# Shaping a minibinder against an RRP5 homolog

Our target is protein RRP5 homolog isoform X2 from Eriocheir sinensis, possibly a single domain of it.

Target sequence: MDFETMLQGSPNSSAVWIQFVSFHLESAEVDKAKAVARRALQVMDAQEEEERLNVWTVLLRLEVLYGGPESVAEAYREALATNDQLKVHLAMAMVYAESENPWRPRGCTSTCPRSSVRS

Starting binder sequence: SELEEELAELKQYLKIVKLAIKAIKELIAYDKKELKKAKESGDDSDENEEKIEELEELIKNGKKNIEALKKEKKEVKKEIKEVEKEIEEEEAA

Computed backbone of the complex, before any changes:
Amino acid sequence: MDFETMLQGSPNSSAVWIQFVSFHLESAEVDKAKAVARRALQVMDAQEEEERLNVWTVLLRLEVLYGGPESVAEAYREALATNDQLKVHLAMAMVYAESENPWRPRGCTSTCPRSSVRS
Amino acid sequence: SELEEELAELKQYLKIVKLAIKAIKELIAYDKKELKKAKESGDDSDENEEKIEELEELIKNGKKNIEALKKEKKEVKKEIKEVEKEIEEEEAA
Repeated sequence: MDFETMLQGSPNSSAVWIQFVSFHLESAEVDKAKAVARRALQVMDAQEEEERLNVWTVLLRLEVLYGGPESVAEAYREALATNDQLKVHLAMAMVYAESENPWRPRGCTSTCPRSSVRS
Repeated sequence: SELEEELAELKQYLKIVKLAIKAIKELIAYDKKELKKAKESGDDSDENEEKIEELEELIKNGKKNIEALKKEKKEVKKEIKEVEKEIEEEEAA
């Protein structure tokens, strides 16, 4: 999968960026997965608020899964500084709902919605 | 049914709102610990003063957001009751 070519055509697509993050996570490359998420936030237009929030949610999830309390709080504060605060709190709530058992390894399998009705 | 699907979505959203309130409370608790540390450190640098101001603002905004989310929780509970009533009326018909 050539993510760099896909992103040239769709640089504001959170879905493509998240696939890129997932690619690195499947290879156990957590630092690279975080770097991809951070790069998405540098590249994506500031007015793409919903797409950017999707990426922030992934970054928060990565810190909950692979970081510690300090890195989680820091990412949470950063997200609050750059997004609608209530939307960030709801995103963080979704991450915590997915991670109620923090000892459990995280991928997208248990947190990716499986919907038979997908548009 | 469409009503049952809507009810499930509302109940999931209510769970998320409750967890958001909990997440803010946990961040406030963490921020209060950091604030206490910064105030008791004896560090009078501009950097430490800025850190104190940021933490105080975060705590203040967190409390404000908890109140906003409590209002949202109340509205979602009301909507759940309305949808449950509609389902009950359909089943009685």

Every structure and binding outcome here is a computed prediction rather than a measurement.

## Design 1: positions 15 and 31

With lysine 15 to glutamate and aspartate 31 to glycine, predicted binding weakens relative to the starting binder. That binder stays as the template, our term for the best design so far.

Both swaps sit in the binder's first helix. Lys15 only grazes target Glu100, but Asp31 forms a salt bridge with target Arg77, and neither replacement keeps a steady contact. Binder Tyr30 leaves that arginine too. The lost bridge is a plausible cause, though glycine can also destabilize a helix.

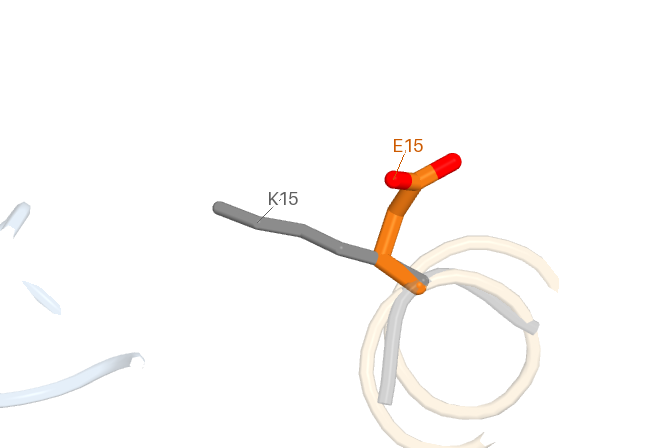
Lysine 15 to glutamate, with the old side chain gray, the new one orange, and no target residue (blue in other close-ups) near enough to draw. Only one of the repeated predictions is pictured each time, with dashes for its possible hydrogen bonds; the text follows the consensus of the predictions, so the two can differ.

## Design 2: positions 24 and 34

We make two swaps in the first helix: isoleucine 24 to aspartate and glutamate 34 to arginine. The predicted outcome for binding is a steep decline.

In the template, Ile24 rests against target His89, and Glu34 brushes target Arg77. The variant has no reliable placement, so we can only reason from those old contacts. Aspartate may bury a charge, while the new arginine may repel the target's.

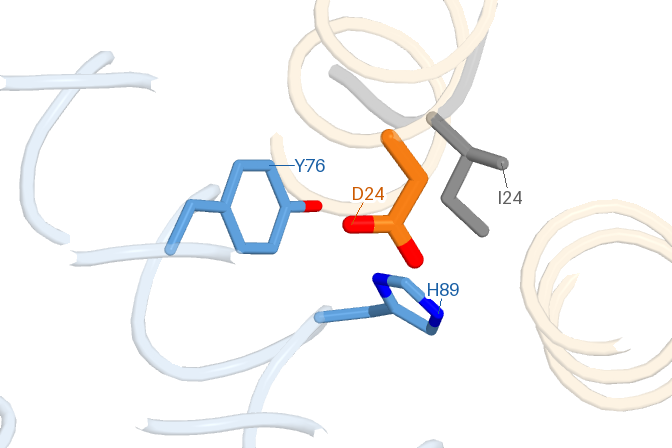
Isoleucine 24 to aspartate, overlaid on the template's pose beside target Tyr76 and His89.

## Design 3: positions 20 and 27

Binding under alanine 20 to asparagine and leucine 27 to methionine is predicted to be severely impaired.

On the binder's first helix, Ala20 nestles against target His89 and Leu90, and binder Leu27 lies on target Ala73 and Tyr76. After the swaps, no convincing complex emerges. Asparagine may be too large and polar for a spot that holds a methyl group, but we cannot separate its effect from the methionine's.

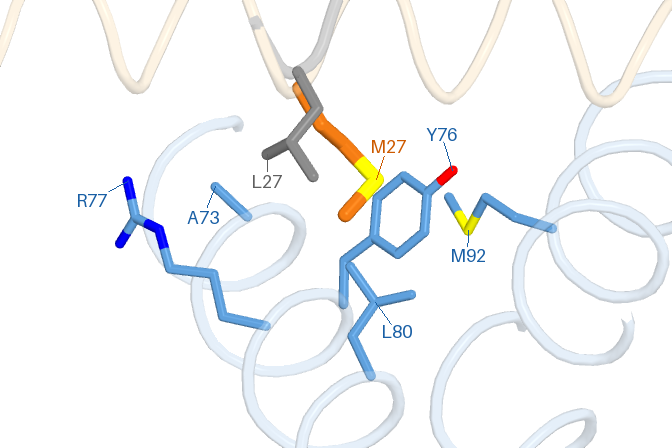
Leucine 27 to methionine, set on the template's pose near target Ala73, Tyr76 and Arg77.

## Design 4: positions 19 and 69

Should we adopt leucine 19 to methionine and leucine 69 to alanine, the target is expected to be held more weakly.

Binder Leu19 spans target Ala93 and Ala97, whereas methionine keeps only Ala93. On the second helix, shortening Leu69 gives up target Leu86. Neighboring packing frays as well, including binder Ile16 on target Ala93 and binder Asn65 on target Leu86. Thinner hydrophobic coverage is the likely cost.

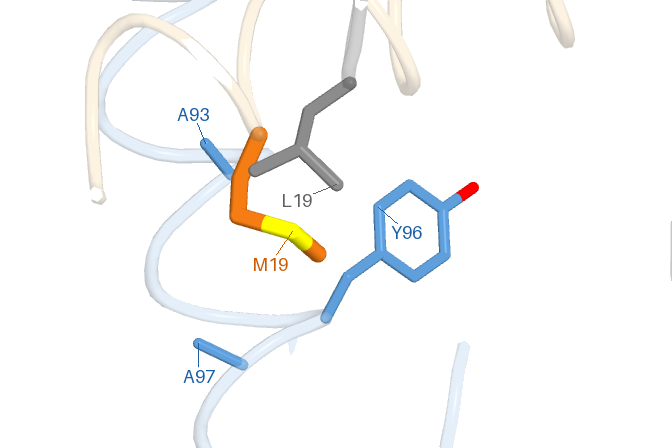
Leucine 19 to methionine, with target Ala93, Tyr96 and Ala97.

## Design 5: positions 23 and 58

The predicted binding outcome for alanine 23 to leucine and leucine 58 to tyrosine, compared with the template, is a large gain. Both swaps carry forward into a new template.

Binder Ala23 touches target Tyr76 and Tyr96; leucine instead reaches target Met92, Ala93 and Tyr96, apparently filling spare hydrophobic space. On the second helix, Tyr58 lies against target Arg77 as its predecessor does, now offering an aromatic ring, often a good partner for arginine.

The binder also shifts: its Leu27 leaves target Ala73, and its Tyr30 leaves target Ala73 and Arg77. The new packing seems to outweigh that, though we cannot credit either swap alone.

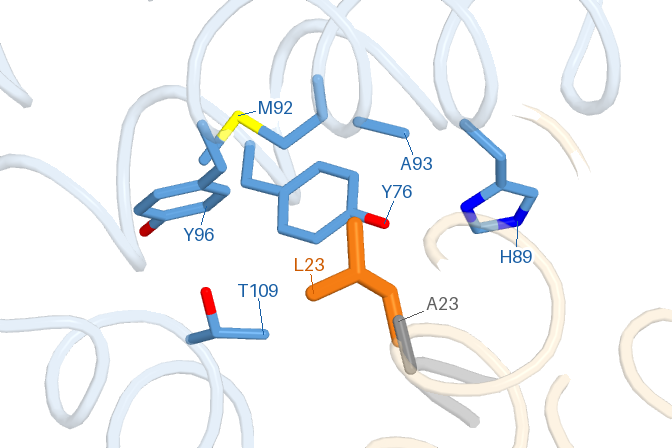
Alanine 23 to leucine, with the old binder overlaid on the new pose near target Tyr76, Met92, Ala93 and Tyr96.

## Design 6: positions 12 and 31

With glutamine 12 to tyrosine and aspartate 31 to glutamate, predicted binding holds about steady, and we keep the template.

Early in the first helix, Gln12 skims target Ala97, and tyrosine adds only a glancing touch on target Met94. Binder Glu31 preserves the salt bridge to target Arg77, so the longer acid appears to do the same job.

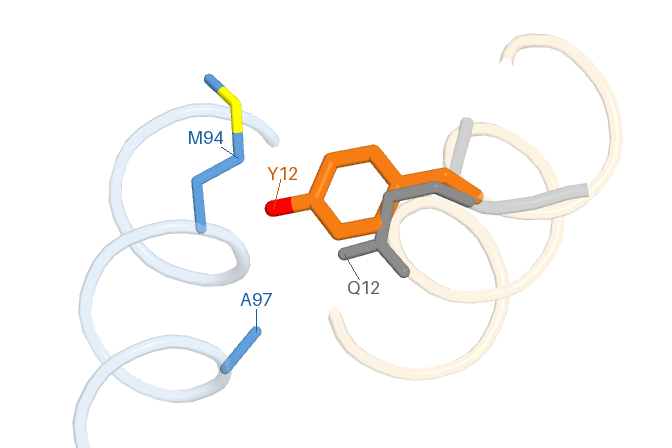
Glutamine 12 to tyrosine, beside target Met94 and Ala97.

## Design 7: positions 31 and 49

Now the binder takes aspartate 31 to asparagine and glutamate 49 to lysine. The computed outcome for binding is a decline.

Position 49, on the second helix, makes no lasting target contact either way. Neutral Asn31 loses the bridge to target Arg77, and the binder moves, giving up the packing of its Tyr58 on that arginine and its Asn65 on target His89. Those losses probably explain the result in this template.

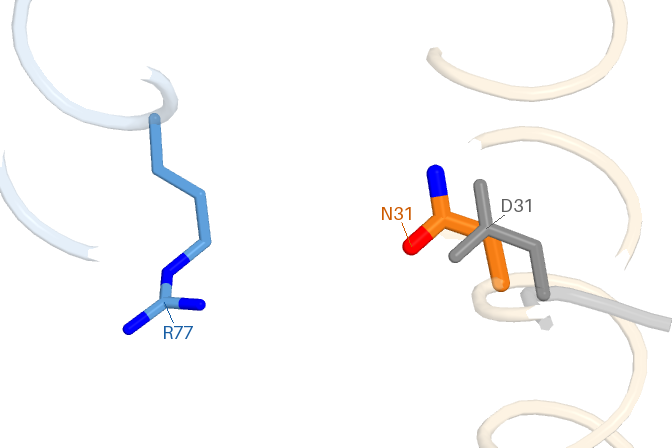
Aspartate 31 to asparagine, with target Arg77.

## Design 8: positions 20 and 58

Modelled binding under alanine 20 to leucine and tyrosine 58 to glycine is badly impaired.

We get no trustworthy arrangement to inspect. Leucine probably crowds target His89 and Leu90, where alanine fits, while glycine removes the ring lying on target Arg77 and may loosen the second helix.

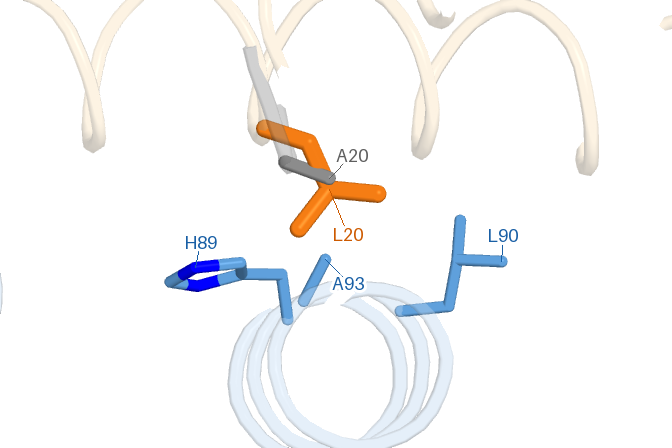
Alanine 20 to leucine, placed on the template's pose by target His89, Leu90 and Ala93.

## Design 9: positions 23 and 27

Should we take leucine 23 to isoleucine and leucine 27 to alanine, the predicted hold on the target becomes far weaker.

Binder Ile23 keeps target Ala93 and Tyr96 but misses Met92, and binder Ala27 falls short of target Tyr76. A shift brings binder Tyr13 onto target Leu90, evidently without making up the difference. Isoleucine branches closer to the backbone than leucine, so shape may matter here as well as lost bulk.

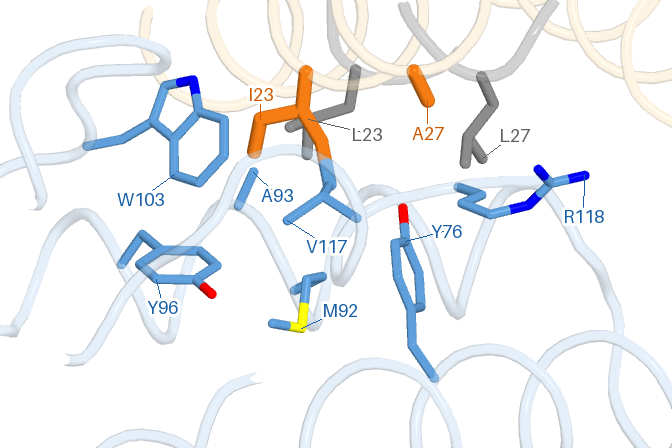
Leucine 23 to isoleucine and leucine 27 to alanine, near target Tyr76, Met92, Ala93 and Tyr96.

## Design 10: positions 26 and 27

For glutamate 26 to glutamine and leucine 27 to alanine, the expected binding outcome against the template is a loss.

Binder position 26 has no steady partner before or after. Ala27 again gives up target Tyr76, merely brushing target His89. As the binder moves, its Ala20 leaves that histidine, and its Asp31 and Tyr58 both release target Arg77. Together with design 9, this suggests that binder Leu27 helps seat the helix.

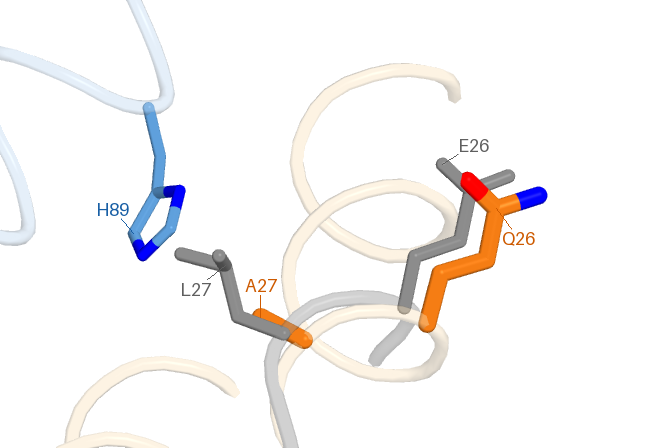
Leucine 27 to alanine and glutamate 26 to glutamine, with the old binder overlaid on the new pose near target His89.

## Design 11: positions 16 and 20

With isoleucine 16 to phenylalanine and alanine 20 to leucine, predicted binding weakens sharply.

The template's Ile16 covers target Ala93 and Met94, and a helical turn away its Ala20 meets target His89 and Leu90. With both enlarged, the binder's placement becomes uncertain. The added bulk may prop the first helix away from the surface.

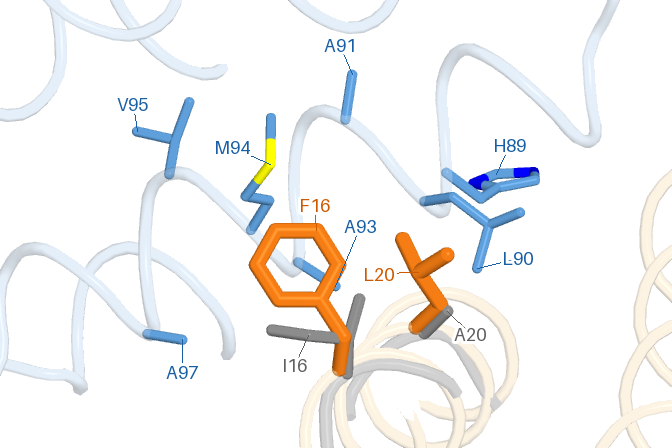
Isoleucine 16 to phenylalanine and alanine 20 to leucine, on the template's pose beside target His89, Leu90, Ala93 and Met94.

## Design 12: positions 24 and 31

We change isoleucine 24 to alanine and aspartate 31 to asparagine. The predicted outcome for binding is an improvement, and both swaps join the template.

Binder Ala24 still touches target His89, and binder Asn31 trades the salt bridge for a hydrogen bond to target Arg77. The binder resettles, bringing its Leu27 onto target Ala73 and Arg77, and its Tyr30 onto that same alanine.

Recall that in design 7 this asparagine finds no partner. Perhaps the smaller residue at 24 lets the helix sit closer and brings the arginine within reach, although neither swap is tested alone.

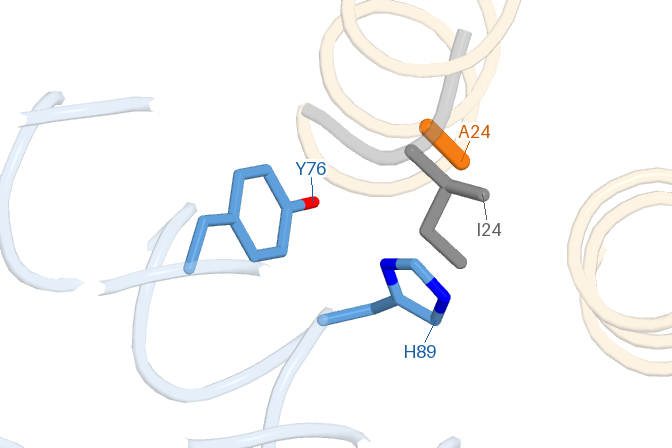
Isoleucine 24 to alanine, with the old binder overlaid on the new pose beside target Tyr76 and His89.

## Design 13: positions 20 and 30

Binding under alanine 20 to phenylalanine and tyrosine 30 to leucine is computed to be greatly impaired.

No dependable complex appears. A phenyl ring is probably too much for the space against target His89 and Leu90, and replacing binder Tyr30 may also sacrifice its regained contact with target Ala73.

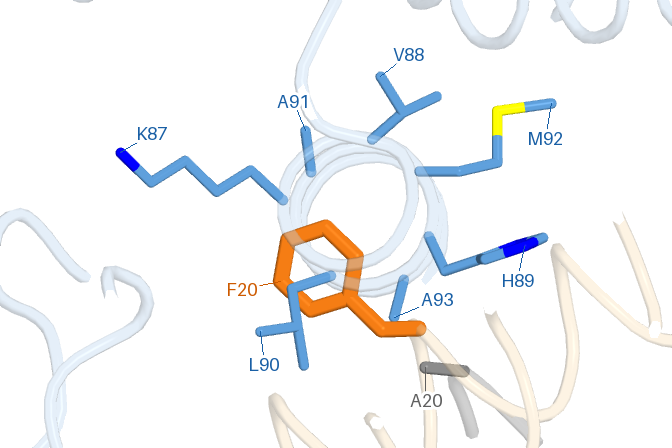
Alanine 20 to phenylalanine, laid on the template's pose near target His89, Leu90 and Ala93.

## Design 14: positions 10 and 24

Should leucine 10 to isoleucine and alanine 24 to isoleucine be adopted, the target is predicted to be held much more weakly.

Position 10, in the first helix, stays out of the interface. Binder Ile24 still meets target His89, but the pose changes, and binder Leu27 and Tyr30 lose exactly the contacts gained in design 12. Since the binder retains Asn31, this supports the idea that small size at 24 permits that packing.

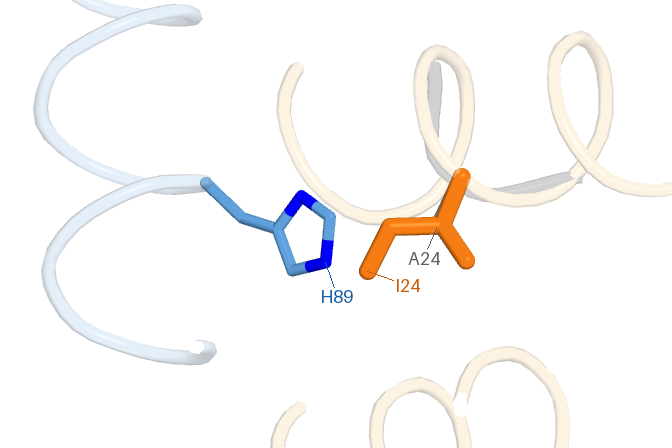
Alanine 24 to isoleucine, with the old binder overlaid on the new pose next to target His89.

## Design 15: positions 24 and 72

The modelled binding outcome for alanine 24 to serine and glutamate 72 to serine, relative to the template, is a large loss.

Binder Ser24 hydrogen-bonds to target His89 where alanine simply packs. Position 72, on the second helix, has no stable contact in either form. The contacts do not explain so large a drop; partly burying a hydroxyl may cost more than the bond repays.

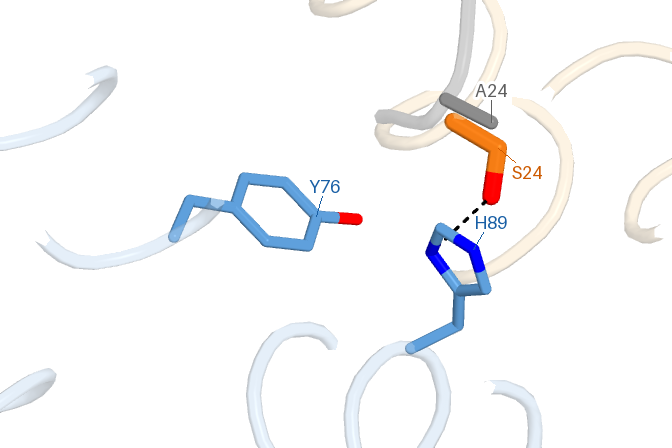
Alanine 24 to serine, with target Tyr76 and His89.

## Design 16: positions 10 and 20

With leucine 10 to methionine and alanine 20 to phenylalanine, computed binding weakens drastically.

Again, the binder cannot be placed reliably. Because its Leu10 lies outside the interface, suspicion falls mainly on phenylalanine crowding target His89 and Leu90, consistent with the earlier enlargements of binder Ala20.

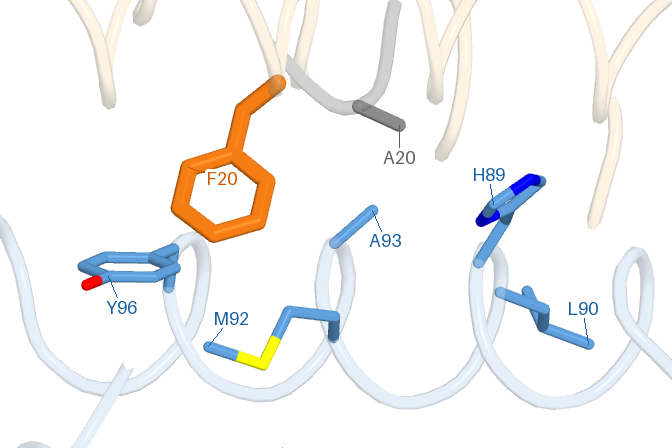
Alanine 20 to phenylalanine, among target His89, Leu90, Met92, Ala93 and Tyr96.

## Design 17: positions 58 and 72

We make two swaps in the second helix: tyrosine 58 to isoleucine and glutamate 72 to leucine. The expected outcome for binding is a decline.

Binder Ile58 still leans on target Arg77 but cannot make the hydrogen bond that the template's tyrosine offers to its backbone. Binder Leu27 also slips off this arginine. Binder Leu72 gains packing on target Leu90, apparently too little to compensate.

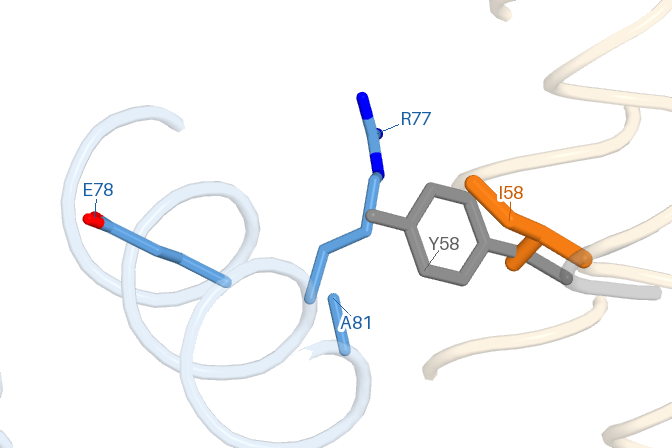
Tyrosine 58 to isoleucine, with target Arg77, Glu78 and Ala81.

## What this target wants from a binder

Our best is design 12, predicted to bind far better than the start, with a confidently modelled interface. It carries alanine 23 to leucine, isoleucine 24 to alanine, aspartate 31 to asparagine and leucine 58 to tyrosine.

Final binder sequence: SELEEELAELKQYLKIVKLAIKLAKELIAYNKKELKKAKESGDDSDENEEKIEELEEYIKNGKKNIEALKKEKKEVKKEIKEVEKEIEEEEAA

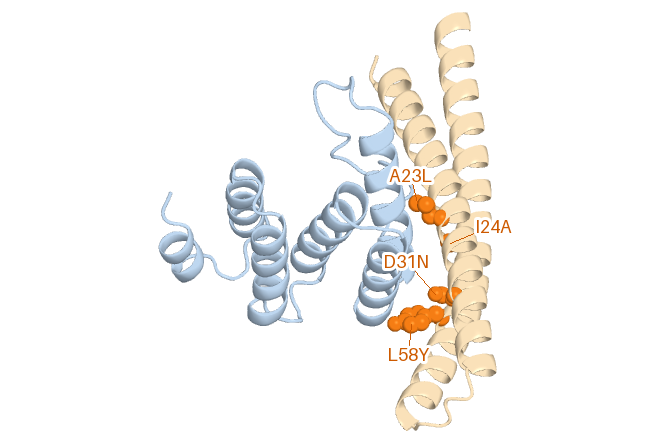
The whole final complex, with the target pale blue, the binder pale orange and the swapped side chains as orange spheres.

So what should we take away? The predictions favor a first helix that mixes large and small nonpolar side chains. Binder Ile16, Leu19 and Leu23 cover the target patch of Met92, Ala93, Met94, Tyr96 and Ala97, while binder Leu27 lies across target Ala73, Tyr76 and Arg77. Facing target His89, binder positions 20 and 24 do best as alanine.

At target Arg77, they favor a binder tyrosine at 58, which both packs and hydrogen-bonds, and a polar partner at 31: an acid alongside binder Ile24, or asparagine alongside Ala24. The second helix also supplies Asn65, hydrogen-bonding to target Gln85 and His89, and Leu69, covering target Leu86, His89 and Leu90.

Because every swap comes paired with another, the cautions remain inferences. The predictions argue against anything larger than alanine at binder position 20, bulky or polar residues at 24, trimming the leucines at 27 or 69, and leaving target Arg77 without its polar partners.